# Editing a minibinder against a halobacterial PIN-like protein

The surface this binder covers lies near the C-terminus of its target, a DUF5615 family PIN-like protein from Halobacteria. Helical turns, loops and a short strand there display acidic side chains beside methionine and aromatic rings. The 80-residue minibinder meets them with its third and fourth helices. All structures and binding changes here are computed predictions, not experimental observations.

Target: MARVQFLADEHIPGPFLTAVDSLGYEVLRVKDEFSEGTADRRLLEFGRETGRVVLTCDTRFTIVDNDIVTDHGGVIYADQAFLQTNPEDAANGIDRIATTMPADEIIENEFYLSDWV

Starting binder: MEKLKKKLAELRKEFPEEYQKKLPGFFDDVIEKMEKNGGKPASHDDIKAIFKKHAGDLPSSNPSTRPEIIQRVMYLMRKQ

Computed backbone of the complex, before any changes:
Amino acid sequence: MARVQFLADEHIPGPFLTAVDSLGYEVLRVKDEFSEGTADRRLLEFGRETGRVVLTCDTRFTIVDNDIVTDHGGVIYADQAFLQTNPEDAANGIDRIATTMPADEIIENEFYLSDWV
Amino acid sequence: MEKLKKKLAELRKEFPEEYQKKLPGFFDDVIEKMEKNGGKPASHDDIKAIFKKHAGDLPSSNPSTRPEIIQRVMYLMRKQ
């Protein structure tokens, strides 16, 4: 089975992304793939188009112009301070989501990483 | 709502027996919460609180079981 892939918001700490990568997950960084100022809606659309789950610290990420964007590849909300201080534990939580959930139930779903660590 | 109840009954079967005993009460309270809110999905915080009421003290050898149940129920509510 193909592993879940991710798109990381610019506020996601590097050591956490390194830990996720070391578990065998592909992570694209928004800052490497998109110009500064790219709208959140475009990032959610890209995630849907490419099968990538968005990693973000902004729990309002799916709210755009008073609408809720639901047509995305999945979103995982994380606490930035937790990612900074517990990068391996946080990466294990990502792994639990990716290996526990049916793949078709990750798409268009929203996760709080704290529930999985 | 009848479709959701059927899907929850099938979901129950996927989990260990100790959860299966508690899940009907949990599902009933989730459905009641939705009915009191015009059929709209209950919030993540509400679902977590209801789960804790029914199954919060259950021991589990798999730490992913609790968040899986919660997340699977949230998914089914939203897709109704």

Every edit is to the binder, and its contact partners are target residues. Each trial is made on the running best and compared with it.

## His44Tyr and Ser64Ala

Problem: His44, in helix 3, packs against Tyr112 and hydrogen-bonds to Asp115, while Ser64, in helix 4, rests on Thr100. What do tyrosine and alanine do here?

Solution: Predicted affinity rises, and both edits are carried forward. Tyr44 keeps both contacts, and Ala64 touches Arg96 as well as Thr100, though binder Pro67 loses touch with Asp115. A larger ring or a helix-friendly alanine may help, but this trial cannot divide the credit.

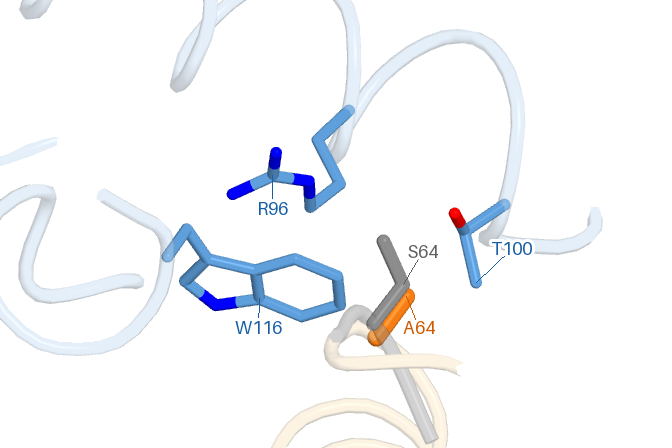
Ser64Ala near Arg96, Thr100 and Trp116, with the old side chain gray, the new one orange and target residues blue. Throughout, dashed lines are the polar contacts of just the one model drawn; the description keeps to bonds found in a majority of the models.

## Lys48Glu and Pro63His

Problem: Lys48, in helix 3, forms a salt bridge with Asp115, and the loop residue Pro63 grazes Arg96. How do glutamate and histidine fare?

Solution: The calculation strongly disfavors the pair. His63 packs on Arg96 and Val117, but Glu48 puts a negative charge beside Asp115. Repulsion replacing attraction is the likely cause, although neither edit is tested alone.

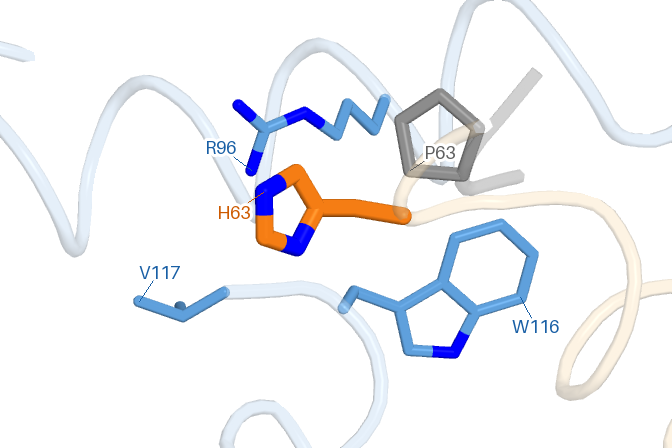
Pro63His with the target's Arg96, Trp116 and Val117.

## Glu68Met and Arg72Ile

Problem: In helix 4, Glu68 lies against Thr100, and Arg72 packs on Met101 and Pro102 while pairing with Glu105. What if both become hydrophobic?

Solution: By the model, this variant is far less likely to bind. It has no reliable placement on the target. Isoleucine cannot form the salt bridge, which may matter, but either edit could be responsible.

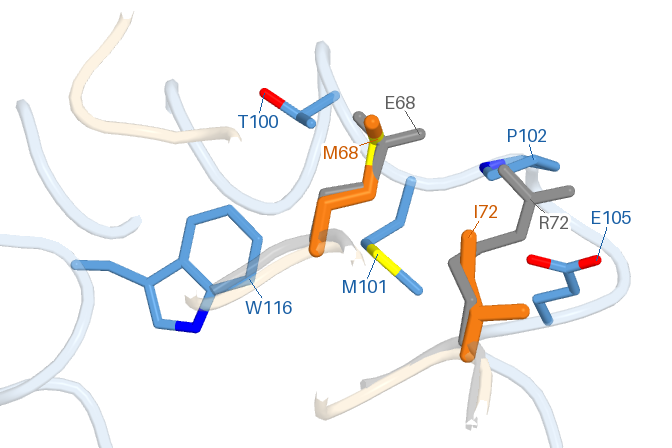
Arg72Ile and Glu68Met with the target's Thr100, Met101, Pro102, Glu105 and Trp116.

## Lys79Arg

Problem: Lys79, at the end of helix 4, makes a salt bridge with Glu108. Does arginine change anything?

Solution: Predicted affinity is essentially unchanged, so Lys79 stays. Arginine makes the same bridge, suggesting that either positive side chain serves.

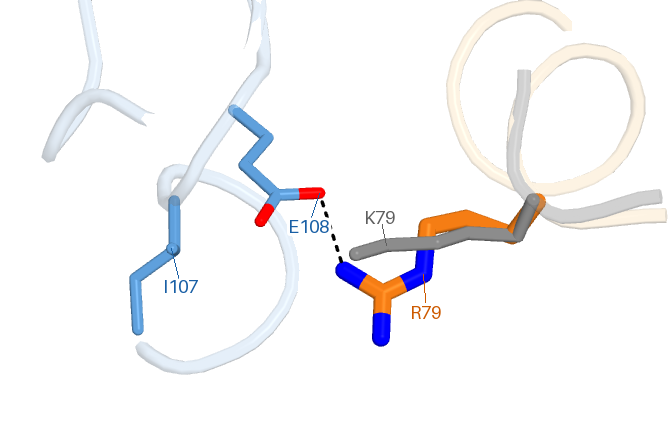
Lys79Arg with the target's Ile107 and Glu108.

## Arg78Lys

Problem: In the running best, Arg78 of helix 4 hydrogen-bonds to the backbone of Glu108. What follows from a swap to lysine?

Solution: The edit is expected to enhance affinity and joins the running best. Lys78 only brushes Glu108, Asn109 and Glu110, so the contacts do not explain the gain. It does keep a positive charge near an acidic stretch.

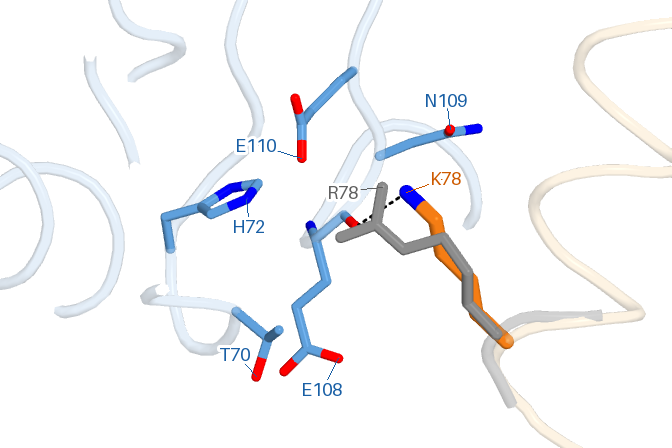
Arg78Lys with the target's Thr70, His72, Glu108, Asn109 and Glu110.

## Arg72Tyr and Tyr75Phe

Problem: Arg72 spans Met101, Pro102 and Glu105, and Tyr75, a turn along the helix, also leans on Glu105. What happens with tyrosine at 72 and phenylalanine at 75?

Solution: Predicted affinity falls sharply, and the model finds no convincing binding arrangement. The edits remove a positive charge and a hydroxyl near Glu105, plausibly leaving that carboxylate in poorer surroundings. Their separate effects are unknown.

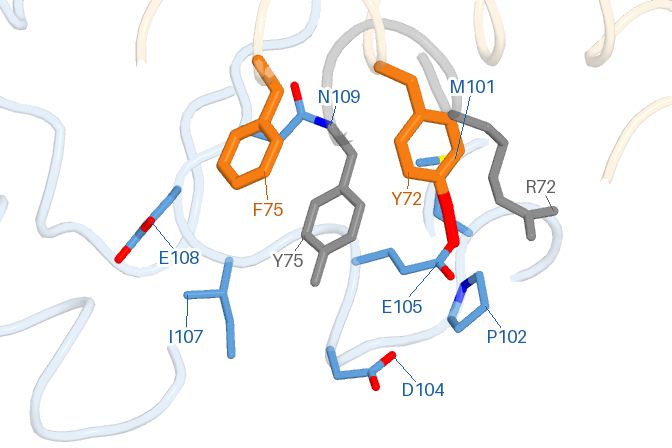
Arg72Tyr and Tyr75Phe beside target residues including Met101, Pro102, Glu105 and Asn109.

## Tyr44Asn

Problem: Tyr44 packs on Tyr112 and hydrogen-bonds to Asp115. How does the smaller, polar asparagine compare?

Solution: The calculation disfavors it, and tyrosine stays. Asn44 hardly reaches either partner, and binder Gln71 loses a backbone hydrogen bond to Asn109. Histidine and tyrosine both make the two contacts, so this position probably needs the reach of a ring with a polar group.

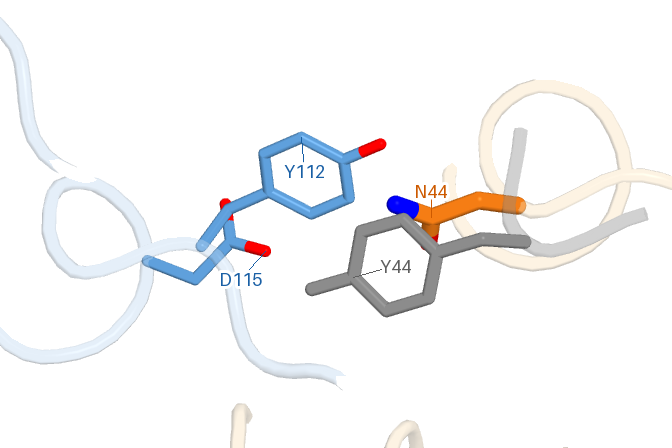
Tyr44Asn with the target's Tyr112 and Asp115.

## Ala64Phe and Lys78Glu

Problem: Ala64 sits against Arg96 and Thr100, and Lys78 skims the stretch from Glu108 to Glu110. What comes of a bulky ring at 64 and an acid at 78?

Solution: The pair is expected to reduce affinity greatly, and no dependable complex emerges. Phenylalanine may crowd a spot that accommodates serine or alanine, glutamate may repel the target's acids, or both.

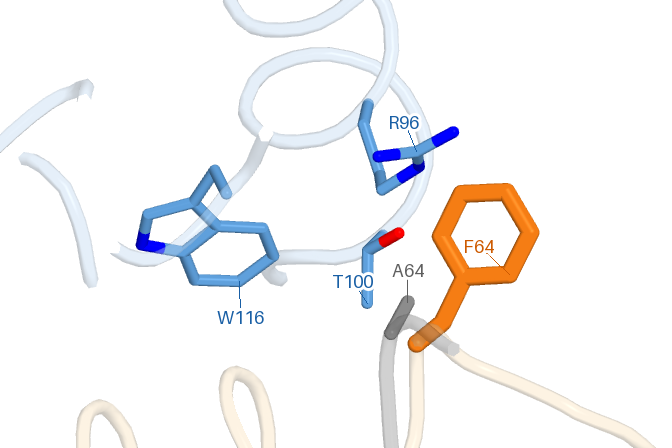
Ala64Phe, laid onto the earlier design's pose, with the target's Arg96, Thr100 and Trp116.

## Arg72Met

Problem: Arg72 combines packing on Met101 and Pro102 with a salt bridge to Glu105. What does the long but uncharged methionine do in its place?

Solution: This single edit makes binding much less likely, by the model, which cannot place the binder with confidence. A flexible hydrocarbon-like chain is apparently insufficient, pointing to a role for arginine's charged tip.

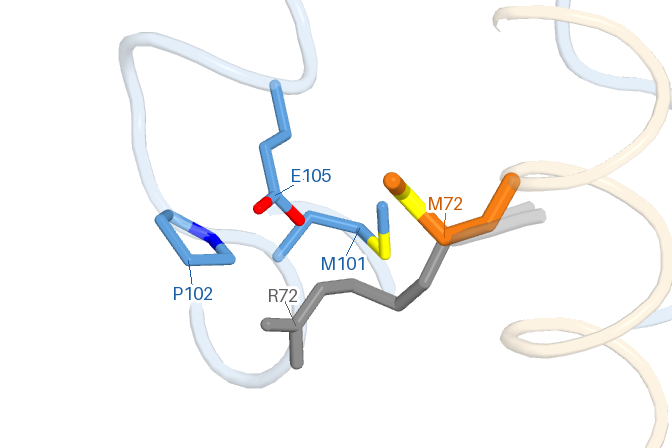
Arg72Met with the target's Met101, Pro102 and Glu105.

## Glu68Lys

Problem: Glu68 packs on Thr100 and has no salt bridge to the target. On this acidic surface, what does reversing its charge do?

Solution: Predicted affinity drops steeply, with no trustworthy pose. The lone Thr100 contact does not explain this. Glu68 might steady binder Arg72, one helical turn away, but that is conjecture.

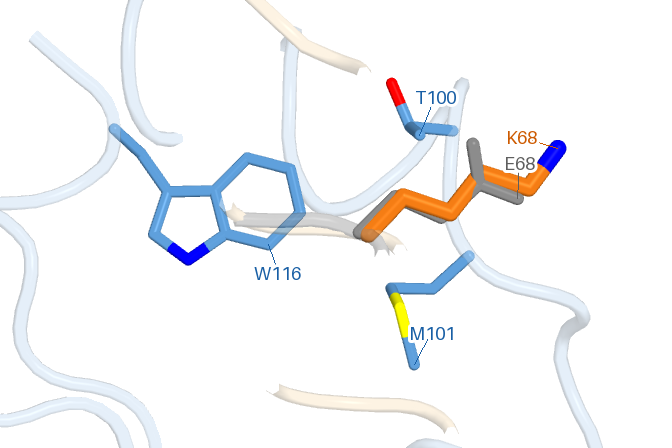
Glu68Lys, laid onto the earlier design's pose, with the target's Thr100, Met101 and Trp116.

## Gln71Ser

Problem: Gln71, midway along helix 4, packs on Met101, Phe111 and Trp116 and hydrogen-bonds to Asn109 and the Glu110 backbone. How does the shorter serine fare?

Solution: The calculation favors serine, which is carried forward. Ser71 retains Met101, Phe111 and a backbone hydrogen bond to Asn109 but gives up the other contacts, while binder Pro67 regains Asp115. A smaller side chain may let the helix settle more comfortably, outweighing the lost hydrogen bonds.

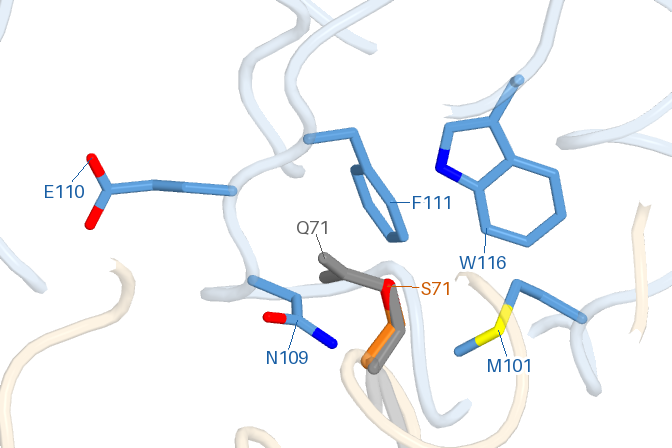
Gln71Ser with the target's Met101, Asn109, Glu110, Phe111 and Trp116.

## Pro67Phe

Problem: Pro67, early in helix 4, nestles against Asp115 and Trp116. What is the effect of an aromatic ring here?

Solution: The variant is far less likely to bind, by the model, and its position on the target is unresolved. Proline's compact ring probably fits where phenylalanine cannot, and its rigidity may also shape the helix.

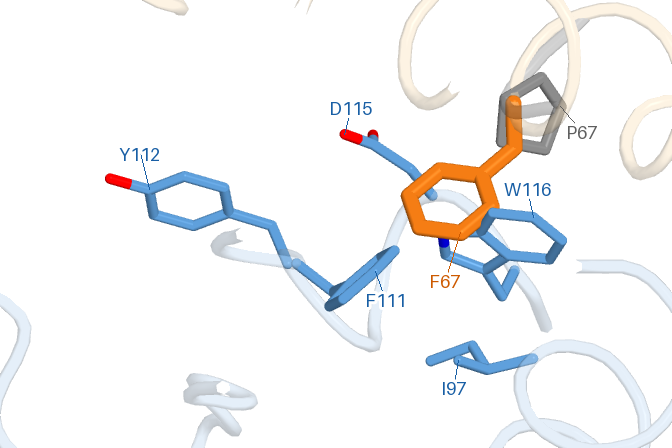
Pro67Phe, laid onto the earlier design's pose, with the target's Ile97, Phe111, Tyr112, Asp115 and Trp116.

## Pro67Lys and Arg72Lys

Problem: Pro67 touches Asp115 and Trp116, and Arg72 touches Met101, Pro102 and Glu105. With an acid near each, how do two lysines perform?

Solution: They are heavily disfavored by the calculation, which yields no credible pose. Losing proline's shape could be enough, so the trial cannot show whether lysine alone would serve at 72.

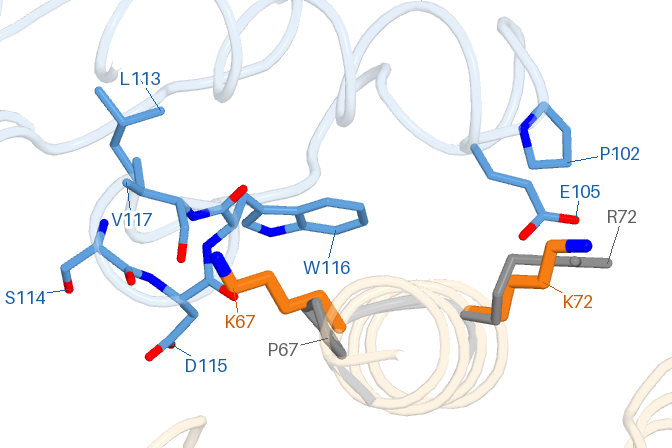
Pro67Lys and Arg72Lys, laid onto the earlier design's pose, near target residues including Pro102, Glu105, Asp115 and Trp116.

## Glu68Gly and Arg72Leu

Problem: Glu68 rests on Thr100, and Arg72 reaches over Met101 and Pro102 to Glu105. What do glycine and leucine bring?

Solution: A large fall in affinity is predicted, and the docking is uncertain. Glycine tends to loosen helices and leucine cannot pair with Glu105, so both edits may contribute.

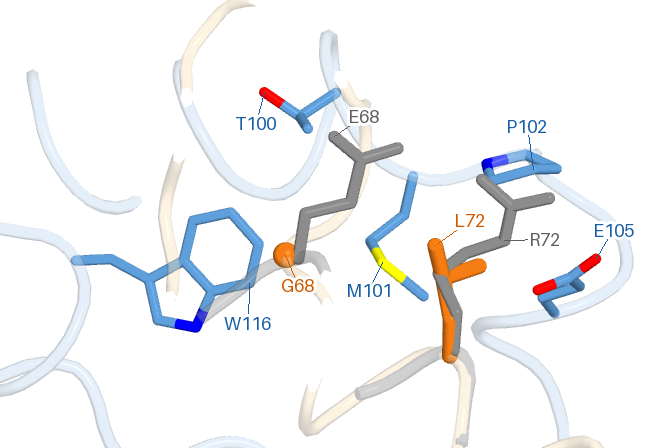
Arg72Leu and Glu68Gly with the target's Thr100, Met101, Pro102, Glu105 and Trp116.

## Glu68Met and Lys79Leu

Problem: Glu68 contacts Thr100, and Lys79 pairs with Glu108. What if these two turn hydrophobic while Arg72 is left in place?

Solution: The edits are expected to reduce affinity substantially. The binder shifts, with Met68 on Met101 and Phe111, and Leu79 on the target's Ile68. The salt bridges from positions 48 and 79 disappear, as do Ser71's contacts with Met101 and Asn109. The new packing seems a poor trade for those interactions.

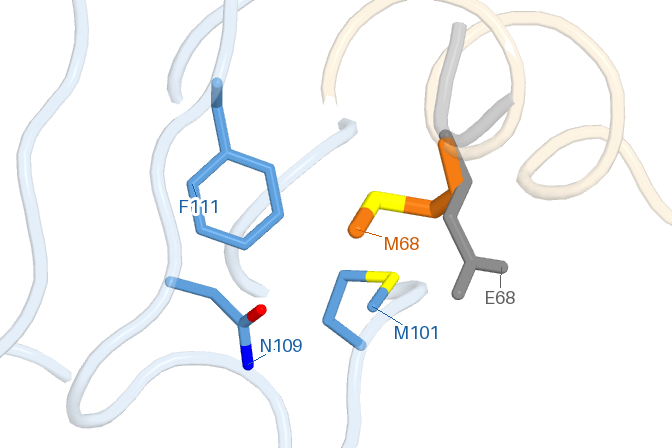
Glu68Met, with the old binder laid onto the new pose, beside the target's Met101, Asn109 and Phe111.

## Pro67Val and Ser71Trp

Problem: Pro67 lies on Asp115 and Trp116, while Ser71 meets Met101, Phe111 and Asn109. How do valine and tryptophan do against this partly aromatic patch?

Solution: Predicted affinity falls a long way, and the model settles on no reliable complex. Tryptophan may be too large where serine outperforms glutamine, though the loss of proline could also be to blame.

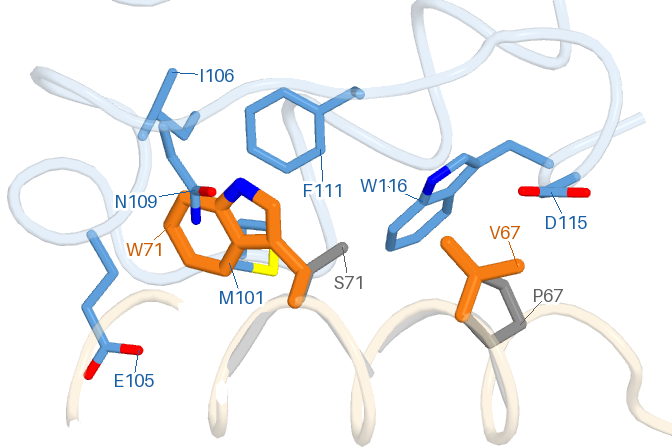
Ser71Trp and Pro67Val, laid onto the earlier design's pose, near target residues including Met101, Asn109, Phe111 and Trp116.

## What this target wants from a binder

The best design overall carries His44Tyr, Ser64Ala, Gln71Ser and Arg78Lys. The calculation favors it strongly over the start and models its interface with confidence.

Final binder: MEKLKKKLAELRKEFPEEYQKKLPGFFDDVIEKMEKNGGKPASYDDIKAIFKKHAGDLPSSNPATRPEIISRVMYLMKKQ

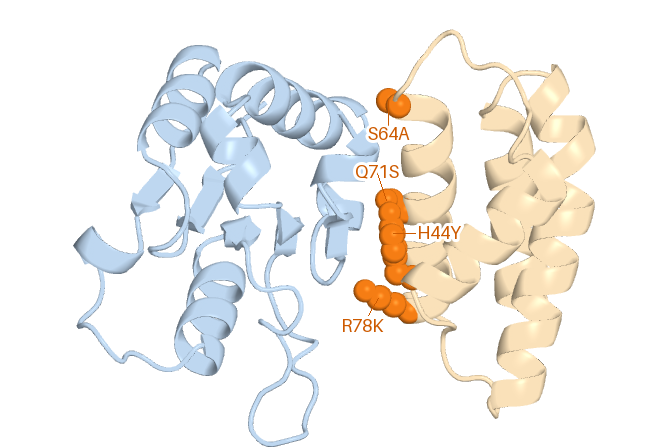
The final complex, with the target pale blue, the binder pale orange and the side chains that differ from the start as orange spheres.

The predictions favor small side chains where helix 4 meets the target's nonpolar patch. In the final model, Ala64 touches Trp116, Pro67 lies on Asp115 and Trp116, and Ser71 sits against Met101 and Phe111. On helix 3, they favor a polar aromatic at 44, with tyrosine reaching both Tyr112 and Asp115.

Around this packing, they favor positive charges facing the target's acids: Lys48 with Asp115, Arg72 with Glu105, Lys78 with Glu110 in the final model, and lysine or arginine at 79 with Glu108. Tyr75 adds packing on Glu105 but is never varied alone.

Pro67, Glu68 and Arg72 are best kept, since a single edit at any of them sharply lowers predicted affinity. Glu68 also warns against adding positive charge indiscriminately. The predictions discourage bulky rings at 64, 67 and 71, acids at 48 and 78, and trading salt bridges for hydrophobic contact, although much of that evidence comes from paired edits.